# Mutations at the interface of a nanobody and a YlxR domain-containing protein

The nanobody (VHH) studied here covers a mixed surface of helix, strand and loop on its target, a YlxR domain-containing protein from Cyanobacteriota. Leucine, cysteine and proline side chains form a hydrophobic patch there, bordered by polar side chains and accessible backbone groups. All structures and effects on binding described here are computed, not measured.

Target sequence: MKPQRPILRRCVACRQLLDRNLLWRIVRDHRDGVLLEQGMGRSAYLCPQESCLEEAQRRKRLQKALRCQVPDSVMATLKQRLFSEKETVAEAR

Starting nanobody: QLQLVESGGGLVQAGGSMRLSCAASGFISGLEMGWHRQAPGKQRELVAKIWVFHINYDDSVKGRFTISRDNTKNTVYLQMNSLKVEDTAVYYCAARNPALPDSYDYWGQGTQVTVSS

Backbone model:
């Protein structure tokens, strides 16, 4: 039996404690500013769900957790992820 | 590759109920699972989706349809109650990983639901 303990993080919006691999990771990188899923530094975690992104935007949850401004481009990228679909039709069998 | 297979569709009278199932060939516990439908001549539309504890419904089905999942069986369900003729469509199961920036959606073949008056 392999170890199955996930590393848990709390969504800054809904406050649920979840496996960090299920969450978006927003990073205040000391060199490159605010990045998604890369960089090194203070991190905030957010459910990839519209209700959580809206709450985070309304209440400045990412800004508070990262202790910095979050560029509009980062917020726009996250919004696009929620509503973008790349349709791939699985072959029928 | 994740494969999705829908079942449970068929003919039902208006006011009736039907339960659709979507069996996945792999683990679904981290995926956003959803039901979409496409009526003749219309675009495919989201009906319901579920990710972890988050559930969303299209306004036209709220209160009548319930999405649920059983991660141990890798199966997603759509319980449809108080069916209307306008619910007639091909129903598709879909999956994606919403945490990844370039995640592709997976789609099943669809199952026909026909509601007669």
């Amino acid at each position: 039996m392999k170890p199955q303990r996930p590393i848990l993080r709390r969504c800054v919006a809904c406050r649920q404690l979840l496996d960090r691999n299920l969450l978006w990771r927003i990073v205040r990188d000391h060199r490159d500013g605010v990045l998604l899923e890369q960089g090194m530094g203070r991190s905030a975690y957010l459910c990839p769900q519209e209700s959580c992104l809206e709450e985070a935007q309304r209440r400045k949850r990412l800004q508070k957790a990262l202790r910095c401004q979050v560029p509009d481009s980062v917020m726009a990228t996250l919004k696009q992820r929620l509503f973008s679909e790349k349709e791939t039709v699985a072959e029928a069998r | 590759q994740l494969q999705l297979v829908e079942s449970g569709g068929g003919l039902v009278q208006a006011g009736g109920s039907m339960r659709l199932s979507c069996a996945a060939s792999g683990f679904i516990s981290g995926l956003e699972m959803g039901w979409h439908r496409q009526a003749p001549g219309k675009q495919r539309e989201l009906v319901a989706k579920i990710w972890v504890f988050h559930i969303n419904y299209d306004d036209s089905v709220k209160g009548r349809f319930t999405i649920s999942r059983d991660n141990t069986k890798n199966t997603v369900y759509l319980q449809m109650n108080s069916l209307k003729v306008e619910d007639t469509a091909v129903y598709y199961c879909a999956a994606r990983n919403p945490a990844l920036p370039d995640s592709y959606d997976y789609w099943g073949q669809g199952t026909q639901v026909t509601v007669s008056s």

Numbering is sequential along each chain and follows no antibody scheme. At the start, binder W51 in CDR2 rests against target L18, L22, C47, P48 and Q49. Target Q49 also meets binder H54 and hydrogen bonds with binder E32 in CDR1. In CDR3, R96 bonds to the backbone of target R81, the P98 backbone bonds to target W24, and A99 lies against target L22. Each mutant is made from the running best and compared with it.

## E32G

The E32G mutant is predicted to bind worse than the starting design, which remains the running best. Glycine removes the CDR1 carboxylate that hydrogen bonds to target Q49, and the mutant cannot be placed on the target with confidence. The missing bond is a plausible cause, although a more flexible loop could also contribute.

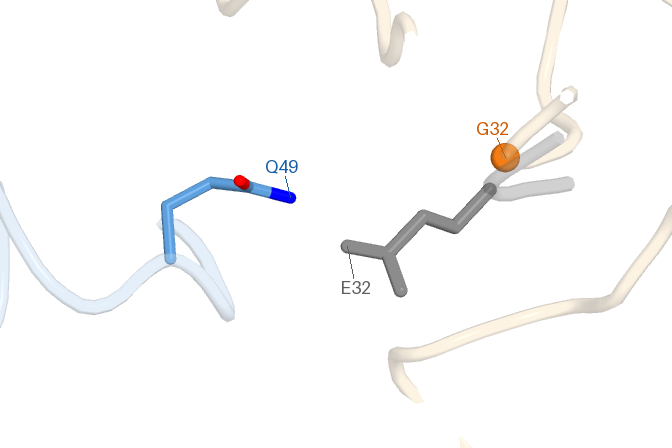
E32G beside target Q49, with the old side chain in gray, the new residue in orange and the target's residues in blue. In every panel, a dashed line is a polar contact in that particular model; the text goes by what most predictions agree on, which may be fewer bonds.

## W51D and A99E

Combining W51D with A99E makes the nanobody far less likely to bind, by the model, and both are dropped. The broad tryptophan ring covers the patch around target L18, L22 and P48, with the alanine also against L22. With acids in their place, no reliable pose emerges. Burying charge against nonpolar side chains is probably costly, but the pair does not show how much each mutation matters.

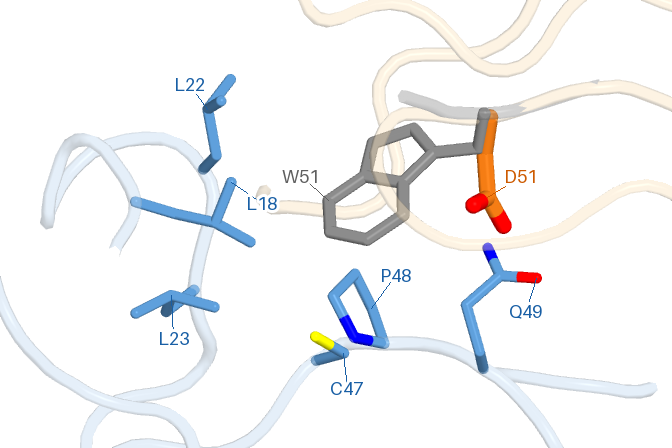
W51D, laid onto the earlier design's pose, with target L18, L22, L23, C47, P48 and Q49.

## Y104L and D105R

With Y104L and D105R in CDR3, the modelled interaction gets stronger, and this mutant becomes the running best. Previously, Y104 only grazes target T88, as D105 does target K86. Now L104 sits against K86, while R105 lies along target E87 and pairs its backbone with those of K86 and T88.

The binder's next residues join in: Y106 contacts target T88, and framework W107 hydrogen bonds to E87 and the T88 backbone. The gain may come from aligning this stretch with the target's acid-rich C-terminal tail, though neither mutation is tested alone.

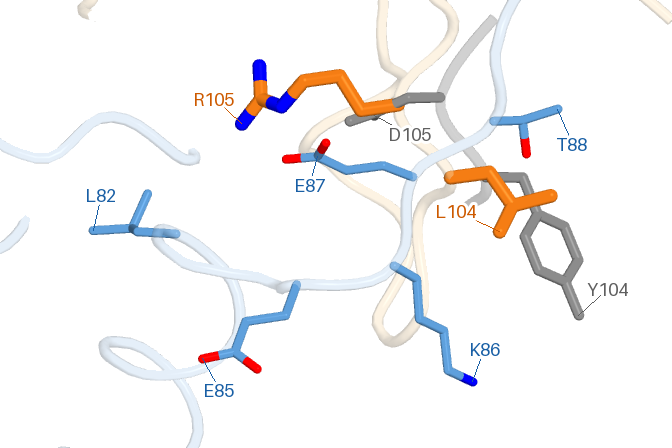
Y104L and D105R with target L82, E85, K86, E87 and T88.

## P98T and P101A

The mutant carrying P98T and P101A ranks worse and is set aside. T98 keeps the proline's contacts with target W24 and P48, but A101 loses most of the packing against target R81. Further along, binder R105 exchanges its contact with target E87 for a salt bridge to E85, and binder W107 loses its hydrogen bonds to the tail. Since proline restricts the backbone, one or both prolines may help hold CDR3 in shape.

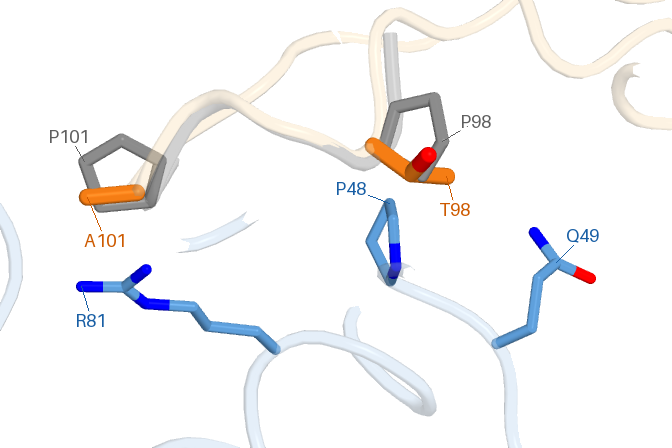
P98T and P101A with target P48, Q49 and R81.

## E32I and R105H

Together, E32I and R105H are predicted to weaken binding greatly, so neither is kept. Isoleucine cannot reproduce the glutamate's hydrogen bond to target Q49. Histidine is shorter than the arginine lying along target E87, and is usually uncharged. Either change could matter, and the model gives no dependable pose in which to examine them.

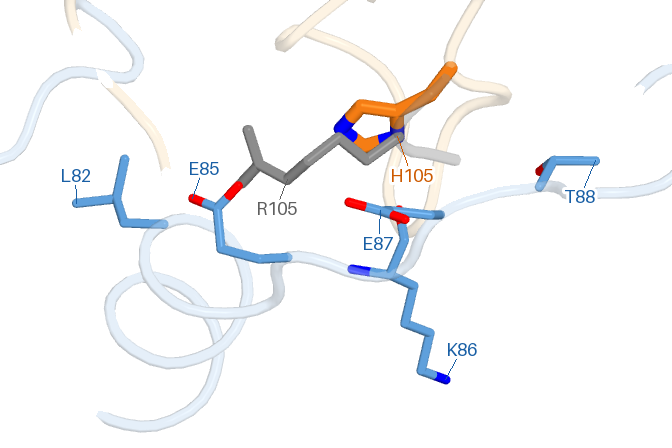
R105H with target L82, E85, K86, E87 and T88.

## A99K

The single mutation A99K is predicted to strengthen binding and joins Y104L and D105R in the running best. Where alanine reaches only target L22, lysine extends along target L23 and W24, hydrogen bonds to the backbone of N21 and L23, and forms a salt bridge with E37. Its own backbone bonds to target W24 and R81.

Binder W107 gains contact with target V89 but loses its bond to E87. Binder P98 gives up its bond to target W24, and binder D102 its salt bridge to target K86. Lysine appears to suit this site by placing a hydrocarbon stem against nonpolar residues and an amine near backbone carbonyls.

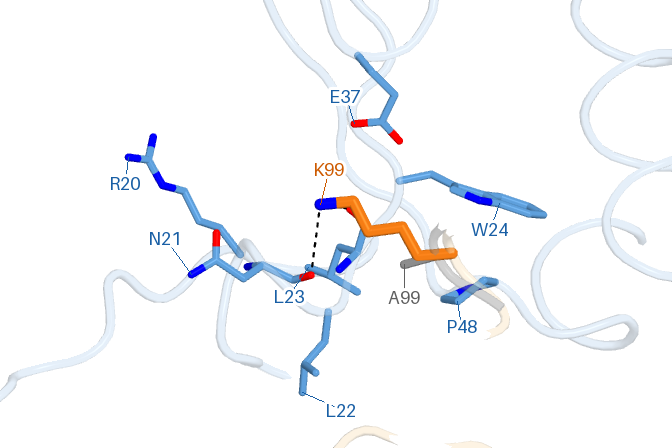
A99K with target R20, N21, L22, L23, W24, E37 and P48.

## F53V

F53V in CDR2 leaves the ranking about where it is, and the running best keeps phenylalanine. The ring touches target Q16 and L18, whereas the smaller valine reaches only Q16. The salt bridge from binder K99 to target E37 also disappears, suggesting that neither lost contact is essential.

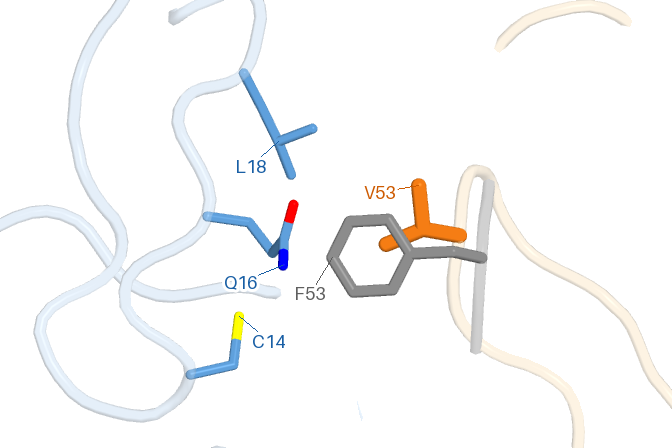
F53V with target C14, Q16 and L18.

## F53V and K99R

When F53V is paired with K99R, predicted binding is essentially unchanged, and neither is carried forward. V53 again loses target L18. Arginine preserves the lysine's bonds to target N21, L23, W24 and E37, though not R81, and its packing moves from W24 to L22. The two long, basic side chains seem to fill much the same role.

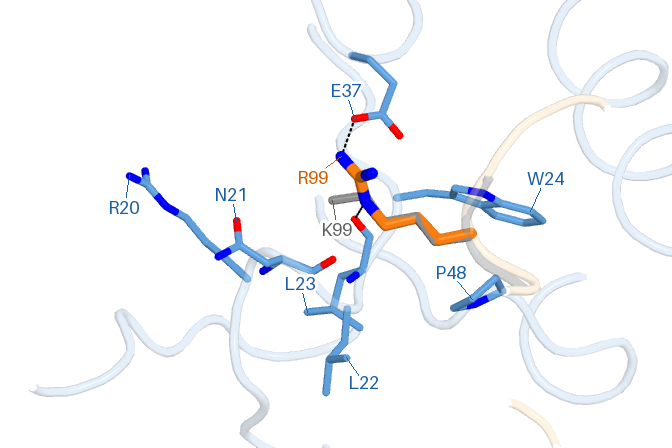
K99R with target R20, N21, L22, L23, W24, E37 and P48.

## E32H and D102N

The modelled interaction gets weaker with E32H and D102N, leaving the running best in place. H32 still hydrogen bonds to target Q49 and adds a bond to the P48 backbone. N102 bonds to target Q80, where the aspartate only brushes S84 and K86. Meanwhile, binder K99 gains contact with target P48 but loses its backbone bond to W24. That loss or the removal of negative charge may outweigh the new bonds, but the contacts offer no clear explanation.

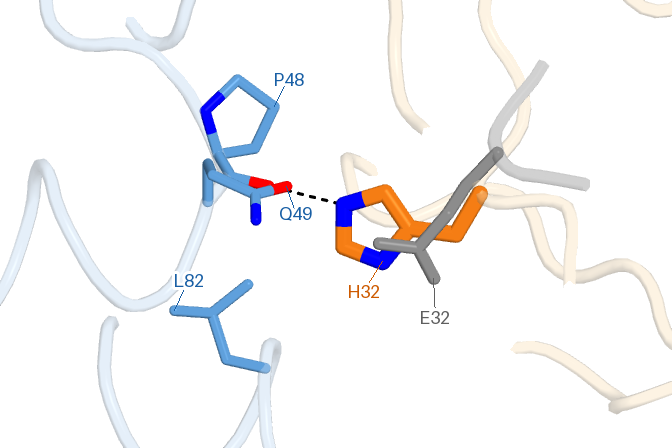
E32H with target P48, Q49 and L82.

## V52A and F53L

By the model, the CDR2 mutant with V52A and F53L is about as likely to bind as the running best, which stands. A52 settles against target L18, which valine only skims, and L53 retains the phenylalanine's contacts with Q16 and L18. CDR3 gains contacts with the tail, including a salt bridge from R96 to target E85, while binder K99 loses target E37 and binder W107 loses target V89. These changes may offset one another.

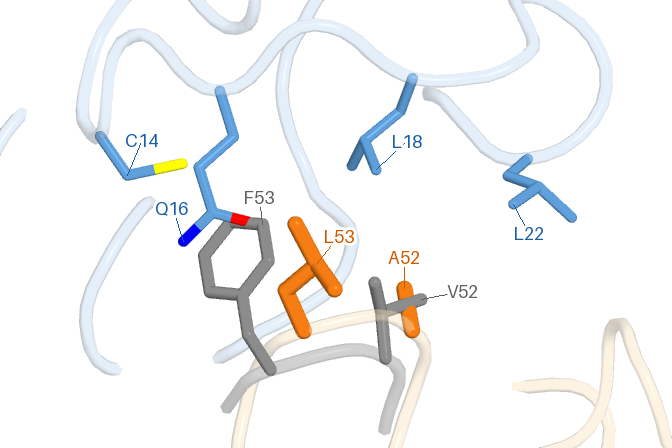
V52A and F53L with target C14, Q16, L18 and L22.

## S103A

S103A has no clear effect on predicted binding and is not adopted. This CDR3 serine makes only glancing contact with target K86, and alanine has no consistent partner, so the hydroxyl probably contributes little. The salt bridge from binder K99 to target E37 is again lost without evident cost.

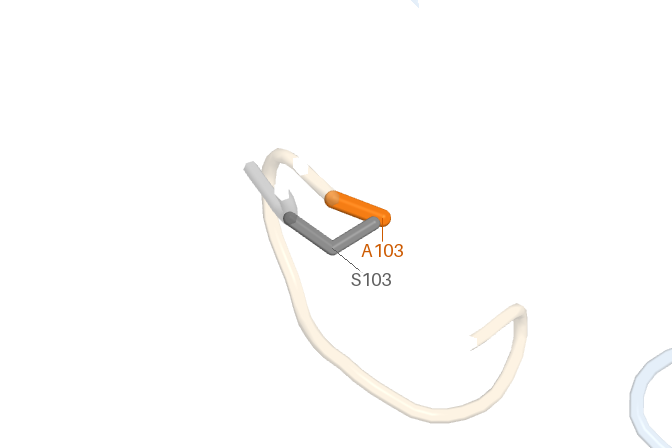
S103A, with no target residue close enough to be drawn.

## R96W and K99R

Introducing R96W and K99R gives a mutant that ranks about level with the running best and does not replace it. R96 hydrogen bonds to the backbone of target R81 and L82, whereas tryptophan finds no lasting contact. R99 lies against target L22, L23 and W24 and retains bonds to N21, W24 and E37. The bonds from position 96 therefore look dispensable, at least alongside R99.

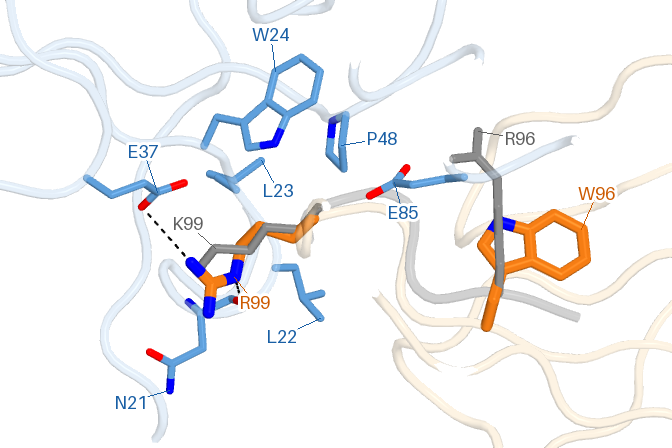
R96W and K99R with target N21, L22, L23, W24, E37, P48 and E85.

## K99V and D102N

With K99V and D102N, the nanobody is predicted to bind about equally well, and the running best is retained. Valine gives up the lysine's side-chain bonds to target N21, L23 and E37, but fits against L22, L23 and W24 and keeps the backbone bond to W24. N102 remains peripheral, near target K86, and binder W107 loses target V89. Packing and backbone bonding may thus matter more than charge at position 99.

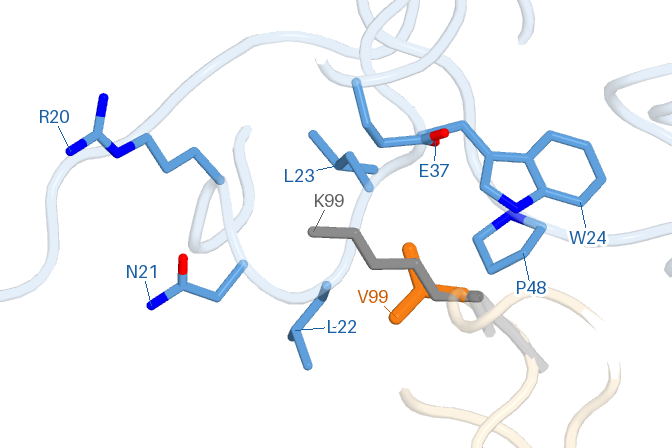
K99V with target R20, N21, L22, L23, W24, E37 and P48.

## K99F and R105Y

The combination of K99F and R105Y ranks far worse and is discarded. Phenylalanine contacts target L22, L23 and W24 but makes none of the lysine's polar bonds. Y105 has no stable contact, while R105 in the running best lightly touches target S84, E87 and T88. The nanobody also moves on the target: its P98 takes over the backbone bond to W24, and its P101 leaves R81. A rigid ring may fit position 99 poorly, but its effect cannot be separated from that of R105Y.

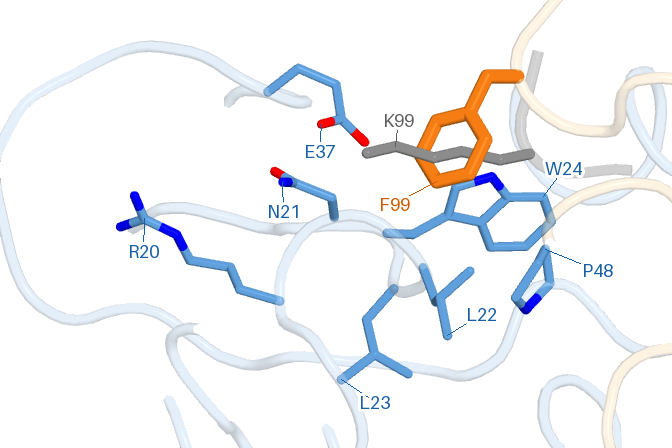
K99F with target R20, N21, L22, L23, W24, E37 and P48.

## G30E

After G30E in CDR1, the modelled interaction is about as strong as before, so glycine stays. Glutamate makes fuller contact with target L22 but brings its negative charge near target D19. Binder H54, K99 and W107 lose contacts with target C14, E37 and V89, respectively. The added packing may be cancelled by repulsion and these losses.

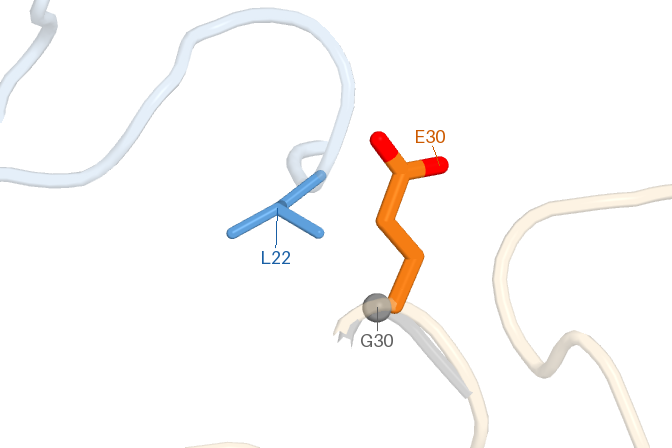
G30E with target L22.

## K99R

On its own, K99R ranks about the same, and the running best keeps lysine. Arginine retains the bonds to target N21, W24 and E37, loses those to L23 and R81, and adds packing against L22. This supports the inference that the site accepts either flexible, basic side chain.

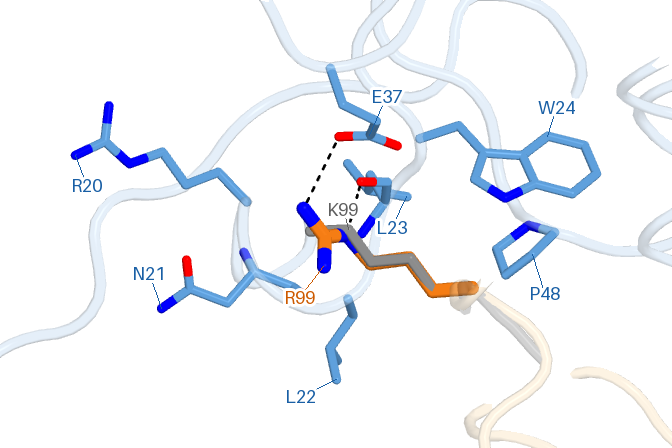
K99R with target R20, N21, L22, L23, W24, E37 and P48.

## The resulting design and its interface

The overall best carries A99K, Y104L and D105R. It ranks far better than the starting nanobody, and its interface is predicted with moderate confidence.

Final nanobody: QLQLVESGGGLVQAGGSMRLSCAASGFISGLEMGWHRQAPGKQRELVAKIWVFHINYDDSVKGRFTISRDNTKNTVYLQMNSLKVEDTAVYYCAARNPKLPDSLRYWGQGTQVTVSS

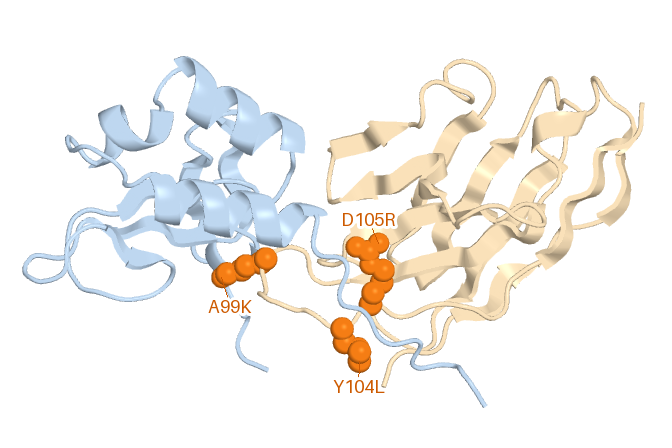
The whole final complex, with the target in pale blue, the binder in pale orange and the side chains that differ from the start as orange spheres.

The predictions favor a binder that covers the target's hydrophobic patch while hydrogen bonding around it. They support a large aromatic side chain at binder position 51, over target L18, L22 and P48, and glutamate at position 32, facing target Q49. At position 99, they favor a side chain that packs against target L23 and W24 while letting the backbone bond to W24. Lysine and arginine both serve, as does valine alongside D102N. They also favor keeping the CDR3 prolines at 98 and 101, and pairing L104 with R105. That pair appears to bring binder W107 onto the target's tail, although its own contacts are light in the final model.

Binder positions 30, 52, 53, 96 and 103 tolerate the substitutions tried, without predicted gain. The changes to avoid are replacing E32, putting acids at 51 and 99, removing both prolines, and combining aromatic rings at 99 and 105. Apart from E32G, these cautions rest on paired mutations and apply most firmly to those combinations.